Biochemist: The target is a DUF1492 domain-containing protein: MTTKEYLSQVYLLSVRVRTKQQQAAELRNNISGVSGIDYSGIKVQVTPTPKMQDSIDRLISLEELIAQEILELEQKKEKIVNQINRLRSPLHIQILKMRYIDFLGWEKIAKQTKYSTRQIYRLHQNAIREFQERNKI

The starting minibinder is: QNEEIIERIEEDIKEAGKAYAEIKSDSDDNDSGGSGSSIDPDDIKMVIDMIEDVIIMFKILARL

Predicted complex (target, then binder):
């Protein structure tokens, strides 16, 4: 695993969580439509069918998985942020956090730091080298 | 939905293309050719870094 791949784990986990949250939202909406929630904003109390119970079970299982993956994401982020903070260069710390923790594109990083695109890529290369030296990754 | 990752890949590819075009243009404008190549080694490293970023985004997409 390359250093960039290692640092990109936060983004990968973030997208996985967001994707599952979207799936849960879609499932919740489907359950609400079947239960008749749309009637005047007043929910009619109905006995759950076997299909509705299965959908509710799926939603519960998905929410539990989302909670587990959020925990994994936060633990990984904390570890990587701590490793980034070991760097001596404040500029290298800033660049790595903007790219790998905040998920900014290079154009936006250049704009916010007021460096050219070439300068940002050069700084990124140097920041990765320092990260490798400080953390042996 | 993989739309966020696909948009990120498209952006990274576009940025790589711009950087390469600028390096190519600078190399062509330097007509006082050196002893073999007018391309700055640091510019080569920049292009390699950008290509690596694109590859990583494809790997992330494949793991979703």
């Amino acid at each position: 695993m390359t250093t960039k791949e290692y640092l990109s784990q936060v983004y990968l986990l973030s997208v996985r969580v967001r994707t599952k949250q979207q799936q849960a939202a879609e499932l919740r909406n489907n359950i609400s439509g079947v239960s008749g929630i749309d009637y005047s904003g007043i929910k009619v109390q109905v006995t759950p069918t076997p299909k509705m119970q299965d959908s509710i079970d799926r939603l519960i299982s998905l929410e539990e998985l989302i909670a587990q993956e959020i925990l994994e994401l936060e633990q990984k982020k904390e570890k990587i942020v701590n490793q980034i903070n070991r760097l001596r260069s404040p500029l290298h710390i800033q660049i790595l956090k903007m790219r790998y923790i905040d998920f900014l594109g290079w154009e936006k990083i250049a704009k916010q730091t007021k460096y050219s695109t070439r300068q940002i890529y050069r700084l990124h290369q140097n920041a990765i080298r320092e990260f490798q030296e400080r953390n042996k990754i | 939905q993989n739309e966020e990752i696909i948009e990120r890949i498209e952006e990274d590819i576009k940025e790589a293309g711009k950087a390469y075009a600028e390096i190519k243009s600078d190399s062509d404008d330097n007509d006082s050719g050196g002893s073999g190549s007018s391309i700055d080694p640091d510019d080569i490293k920049m292009v390699i870094d950008m290509i690596e970023d694109v590859i990583i985004m494809f790997k992330i997409l494949a793991r979703l």

Structural biologist: All structures and binding outcomes here are computed, and none is backed by experiment.

Biochemist: The first round combines Glu4Ser, Glu15Thr and Asp43Lys. Binder Glu4 hydrogen-bonds to target Tyr11 and pairs with Arg18, Glu15 lies near target Glu107, and Asp43 pairs with target Arg118. Do these mutations weaken binding?

Structural biologist: Yes, predicted binding is weaker, and no reliable binding mode emerges. Removing acids that face arginines may be responsible, but no single mutation can be blamed.

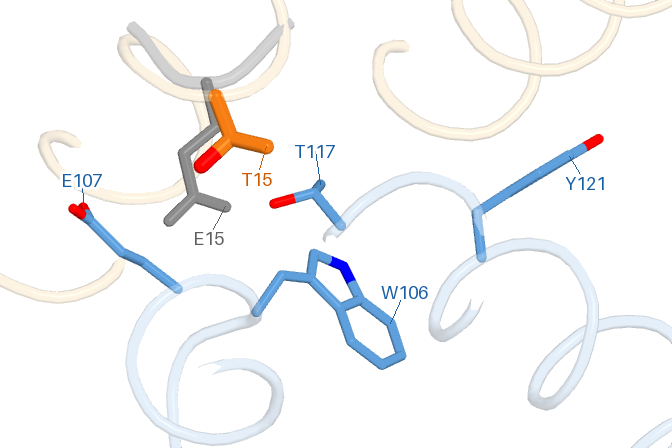
Glu15Thr is shown near target Trp106, Glu107 and Tyr121, with the old side chain gray, the new one orange and target residues blue. Each close-up shows one of several predicted models, with close polar atoms joined by dashes; the description keeps to bonds found in a majority of the models.

Biochemist: Binder Met46 rests against target Arg118 and Tyr121. Say I claim Met46Ile binds better than the parent sequence, our best so far. Do you agree?

Structural biologist: I disagree; they are predicted to be about equal. Isoleucine keeps target Tyr121 and trades Arg118 for Arg122, apparently an even exchange. Methionine stays.

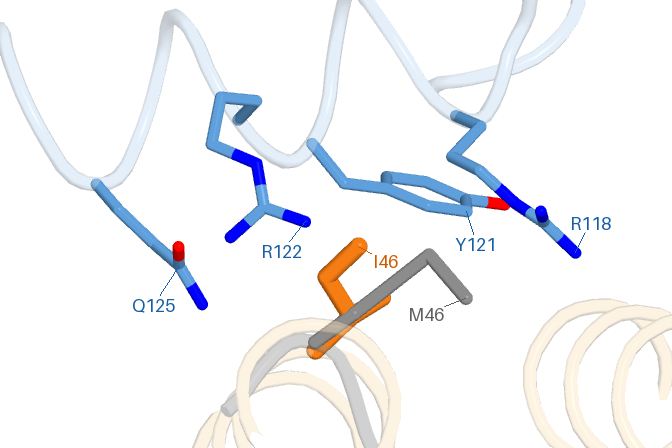
Met46Ile is shown with target Arg118, Tyr121 and Arg122.

Biochemist: Binder Arg63 touches target Leu12 and has a backbone hydrogen bond with Arg16, a like charge. What affinity change is expected for Arg63Lys?

Structural biologist: None to speak of is predicted. Lysine keeps both contacts without the close approach of charges, so that repulsion probably costs little. The parent sequence stands.

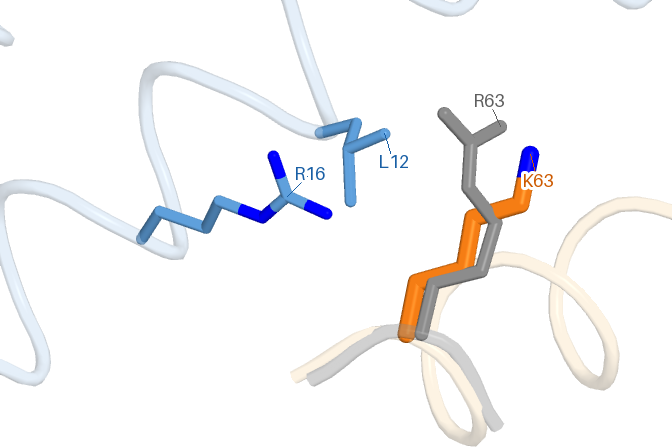
Arg63Lys is shown beside target Leu12 and Arg16.

Biochemist: Binder Arg8 hydrogen-bonds to the backbone of target Phe103, close to Arg99. What happens with Arg8Leu?

Structural biologist: Predicted binding is roughly unchanged, so it isn't kept. Leucine meets target Tyr11 and Leu104. Elsewhere, a salt bridge forms to target Lys108 while bridges from binder Asp49 to target Lys4 and Asp53 to target Arg99 disappear. Gains and losses may cancel.

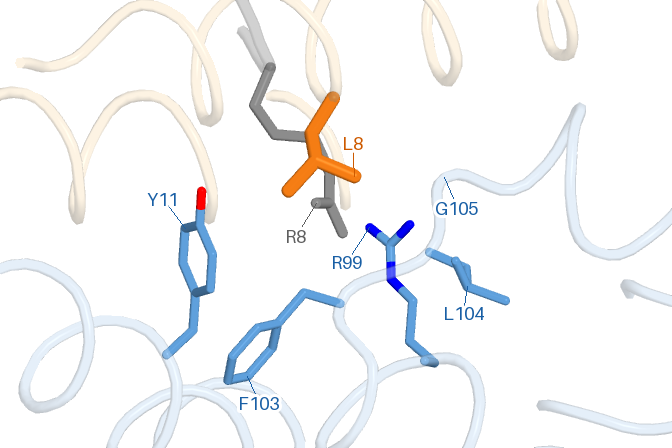
Arg8Leu is shown with target Tyr11, Arg99, Phe103 and Leu104.

Biochemist: Suppose Ile5Leu, Lys45His and Ile56Gln are present. Binder Ile5 contacts target Tyr11 and Val15, Lys45 grazes target Gln125, and Ile56 lies against target Lys4 and Glu5. Is this a poorer binder?

Structural biologist: Yes, it is modelled as poorer, with no dependable placement on the target. Polar glutamine may spoil the packing at position 56, but the mutations can't be separated.

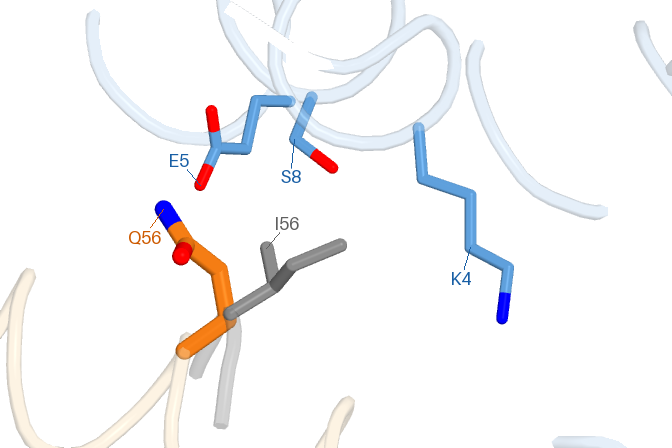
Ile56Gln is shown near target Lys4, Glu5 and Ser8.

Biochemist: Binder Met50 leans on target Tyr121. Does Met50Leu weaken binding?

Structural biologist: No, predicted binding is far stronger, and this becomes the parent sequence. Leucine still contacts Tyr121, and binder Asp49 loses its salt bridge to target Lys4, so the contacts don't explain the gain. Perhaps the less flexible leucine pays less to settle against the ring.

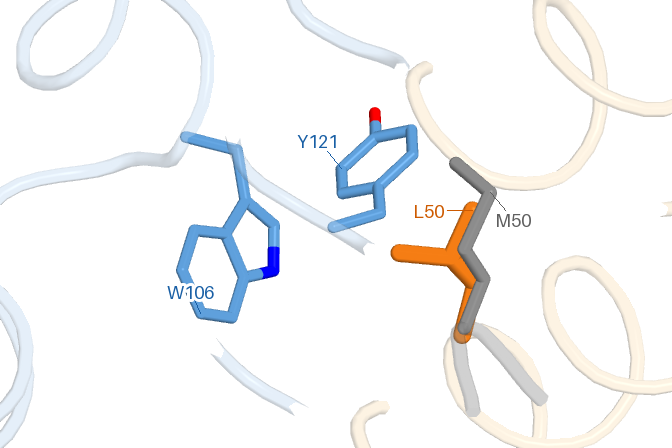
Met50Leu is shown with target Trp106 and Tyr121.

Biochemist: Next come Asn2Asp, Arg8Ala and Glu15Asp. Binder Asn2 has no stable contact, Arg8 still bonds to target Phe103, and Glu15 touches target Trp106 and hydrogen-bonds to Tyr121, near Glu107. I claim this variant binds better. Agreed?

Structural biologist: No, it is computed to be about equal and isn't kept. Asp2 stays free, Ala8 skims target Tyr11, and Asp15 retains only target Trp106. Reduced repulsion may offset the lost hydrogen bonds.

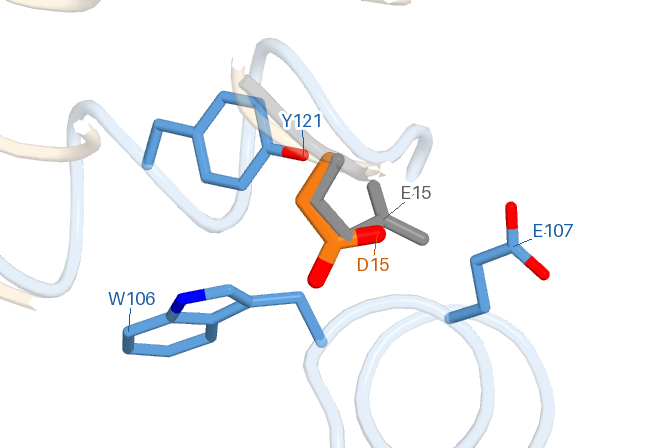
Glu15Asp is shown with target Trp106, Glu107 and Tyr121.

Biochemist: What affinity change is expected for Glu15Met alone, replacing that same glutamate beside target Trp106 and Tyr121?

Structural biologist: A large predicted decrease. Methionine contacts target Trp106, Thr117 and Ile120, but the hydrogen bond to Tyr121 goes. Binder Leu50 also leaves Tyr121, and Asp53 loses target Arg99. Since the aspartate variant holds up without that hydrogen bond, this site may simply suit an acid better than a hydrophobic chain.

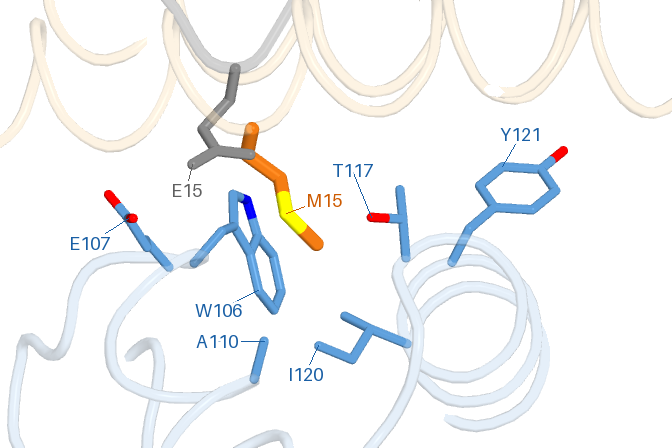
Glu15Met is shown among target Trp106, Thr117, Ile120 and Tyr121.

Biochemist: What happens if we go with Gln1Ser, Ile5Val and Ala19Phe? Binder Gln1 brushes target Thr19 and Gln22, Ile5 rests on target Tyr11, and Ala19 scarcely reaches target Tyr121.

Structural biologist: Predicted binding improves, and all three carry forward. Ser1 makes a backbone hydrogen bond with target Thr19, Val5 sits on target Val15, and Phe19 covers target Arg118 and Tyr121. Binder Ile60 also gains target Tyr11. The new ring plausibly fills unused space, though its contribution isn't isolated.

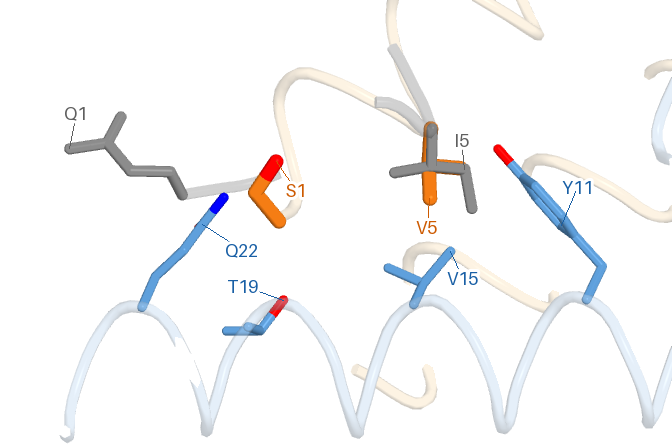
Gln1Ser and Ile5Val are shown near target Tyr11, Val15 and Thr19, with the old binder laid onto the new pose.

Biochemist: Suppose we add Ser1Arg, Glu4Pro and Phe19Trp. Ser1 and Phe19 make the contacts you describe, and Glu4 pairs with target Arg18. Does the binder become poorer?

Structural biologist: Yes, far poorer in the prediction, and it shifts on the target. Arg1 finds no steady partner, Pro4 grazes target Tyr11, and Trp19 sits on target Thr117. Other links to target Arg118, Tyr121 and Arg122 break. Proline may disturb the helix, or tryptophan may be too bulky.

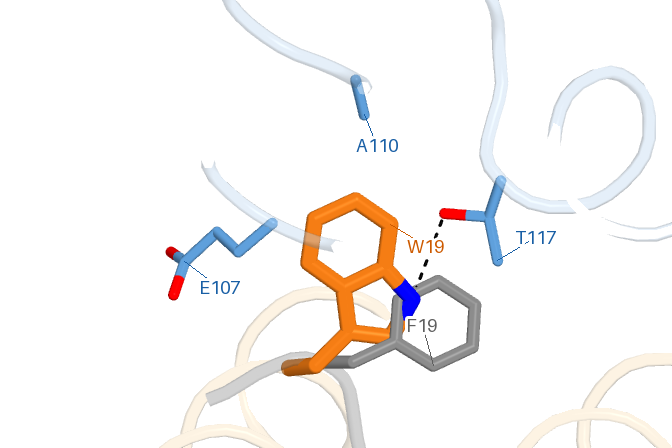
Phe19Trp is shown near target Glu107, Ala110 and Thr117, with the old binder laid onto the new pose.

Biochemist: Binder Ile60 nestles against target Tyr11 and Leu12. Does Ile60Met weaken binding?

Structural biologist: Yes, it is predicted to. Methionine keeps both and also reaches target Ser8, so lost contacts aren't the explanation. Its flexibility may cost more than its reach earns.

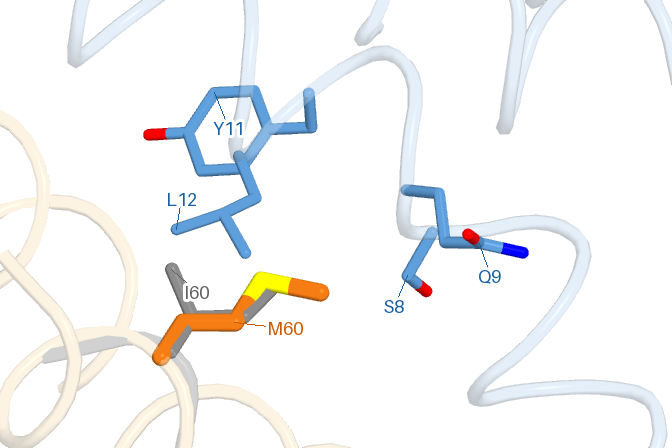
Ile60Met is shown with target Ser8, Tyr11 and Leu12.

Biochemist: Binder Val5 touches target Val15. My claim is that Val5Met beats the parent sequence. Agree or disagree?

Structural biologist: Disagree; it is predicted to bind far worse. Methionine reaches target Tyr11 as well as Val15, while binder Ile60 loses Tyr11. The longer chain may disrupt how the two binder helices share this patch.

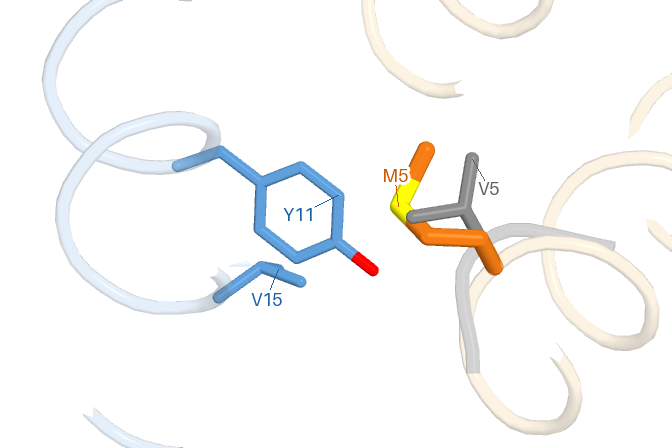
Val5Met is shown beside target Tyr11 and Val15.

Biochemist: Binder Ile23 only brushes target Arg118. What is the expected affinity change for Ile23Lys?

Structural biologist: A decrease is expected. Lysine puts a positive charge beside Arg118, which loses its salt bridge with binder Asp26. Repulsion is the likely cause.

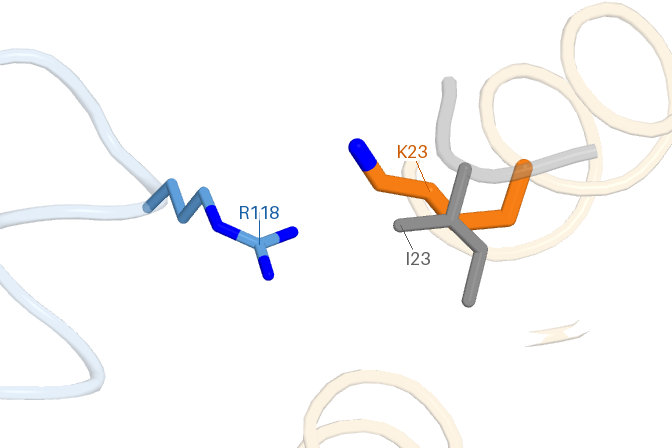
Ile23Lys is shown next to target Arg118.

Biochemist: In the current parent sequence, Met46 contacts target Tyr121 and Arg122. What happens with Met46Ile now?

Structural biologist: Modelled binding improves, and the mutation is kept. Isoleucine rests on Tyr121, and binder Glu15 now presses against that ring too. The same mutation is neutral in the starting design, so its benefit may depend on binder Leu50 or Phe19 sharing the tyrosine.

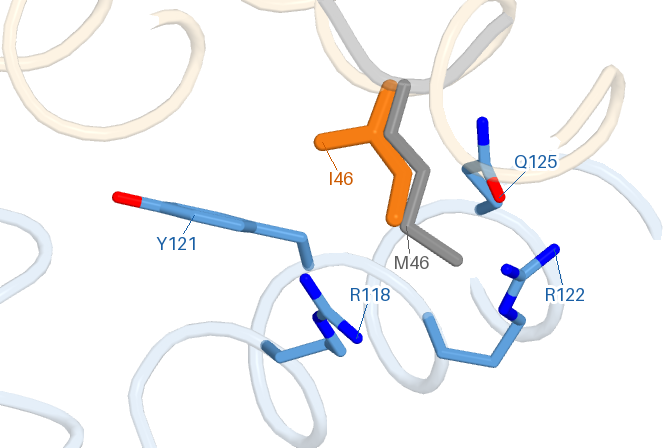
Met46Ile is shown among target Arg118, Tyr121, Arg122 and Gln125.

Biochemist: Binder Asp49 has a backbone hydrogen bond with target Lys4, and both touches and hydrogen-bonds to target Gln125. Suppose Asp49Glu is present. Is the binder poorer?

Structural biologist: Yes, by prediction. Glutamate gains a salt bridge to Lys4 but loses the hydrogen bond to Gln125, and binder Arg63 loses its bond with target Arg16. The shorter acid seems to fit this spacing better.

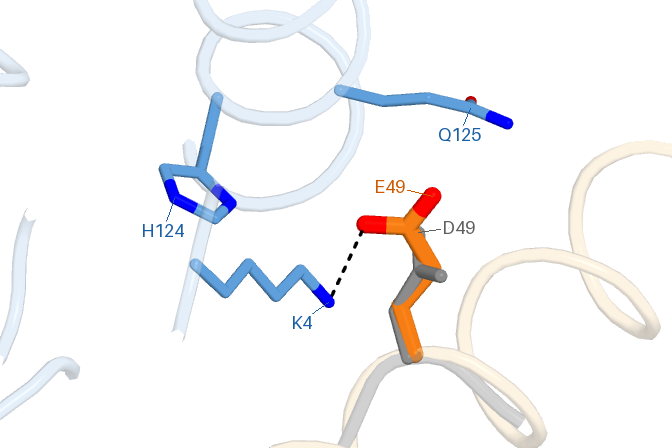
Asp49Glu is shown with target Lys4, His124 and Gln125.

Biochemist: With Ile46 in place, binder Ile60 still contacts target Tyr11 and Leu12. Does Ile60Met weaken this parent sequence?

Structural biologist: Yes, predicted binding is again weaker. Methionine adds target Ser8, and binder Glu52 gains packing against target Lys4. Those contacts don't explain the drop, but the repeat suggests that compact, branched isoleucine fits better.

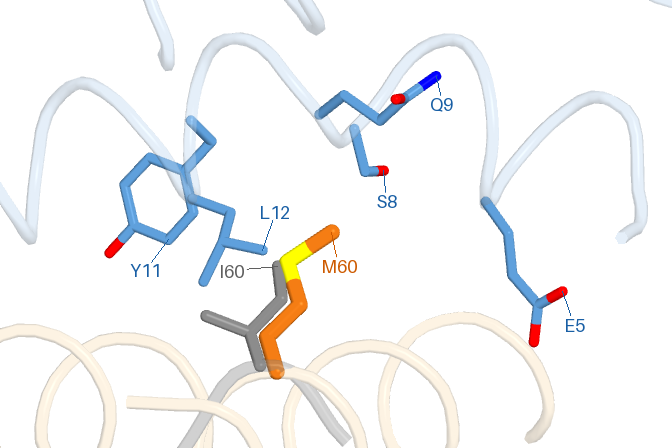
Ile60Met is shown near target Glu5, Ser8, Tyr11 and Leu12.

Biochemist: Which design is best overall?

Structural biologist: The one carrying Gln1Ser, Ile5Val, Ala19Phe, Met46Ile and Met50Leu. It is predicted to bind far better than the start, with a confidently modelled interface: SNEEVIERIEEDIKEAGKFYAEIKSDSDDNDSGGSGSSIDPDDIKIVIDLIEDVIIMFKILARL

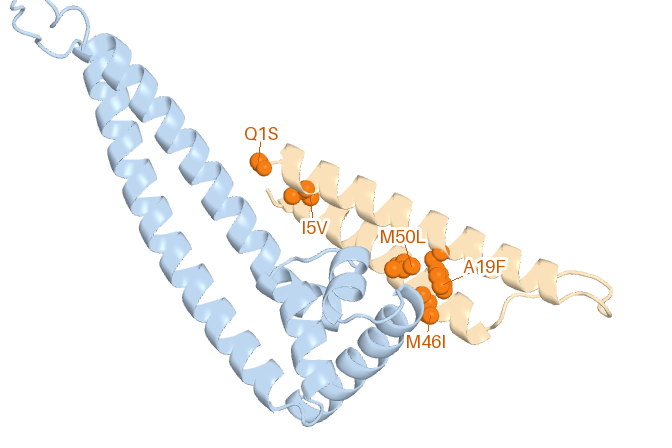
The final complex is shown with the target pale blue, the binder pale orange and side chains that differ from the start as orange spheres.

Biochemist: So what does this target want from a binder?

Structural biologist: The predictions favor snug hydrophobic packing on two patches. Around target Tyr121, that means binder Leu50, the clearest single gain, with Ile46 and probably Phe19. On target Tyr11, Leu12 and Val15, it means compact, branched Val5 and Ile60, alongside binder Met57 and Leu64.

They also favor acids facing the target's basic residues: binder Glu4 at target Arg18, Asp12 and Asp53 at target Arg99, Asp26 and Asp43 at target Arg118, and Glu52 and Asp53 at target Lys4. Binder position 15 appears to suit an acid and 49 the shorter aspartate, while 8 and 63 tolerate the changes tried.

They disfavor methionine at binder positions 5, 15, 50 and 60, lysine near target Arg118, and the combination of Arg1, Pro4 and Trp19. In these models, a longer side chain that touches more of the target often fares worse than a compact one.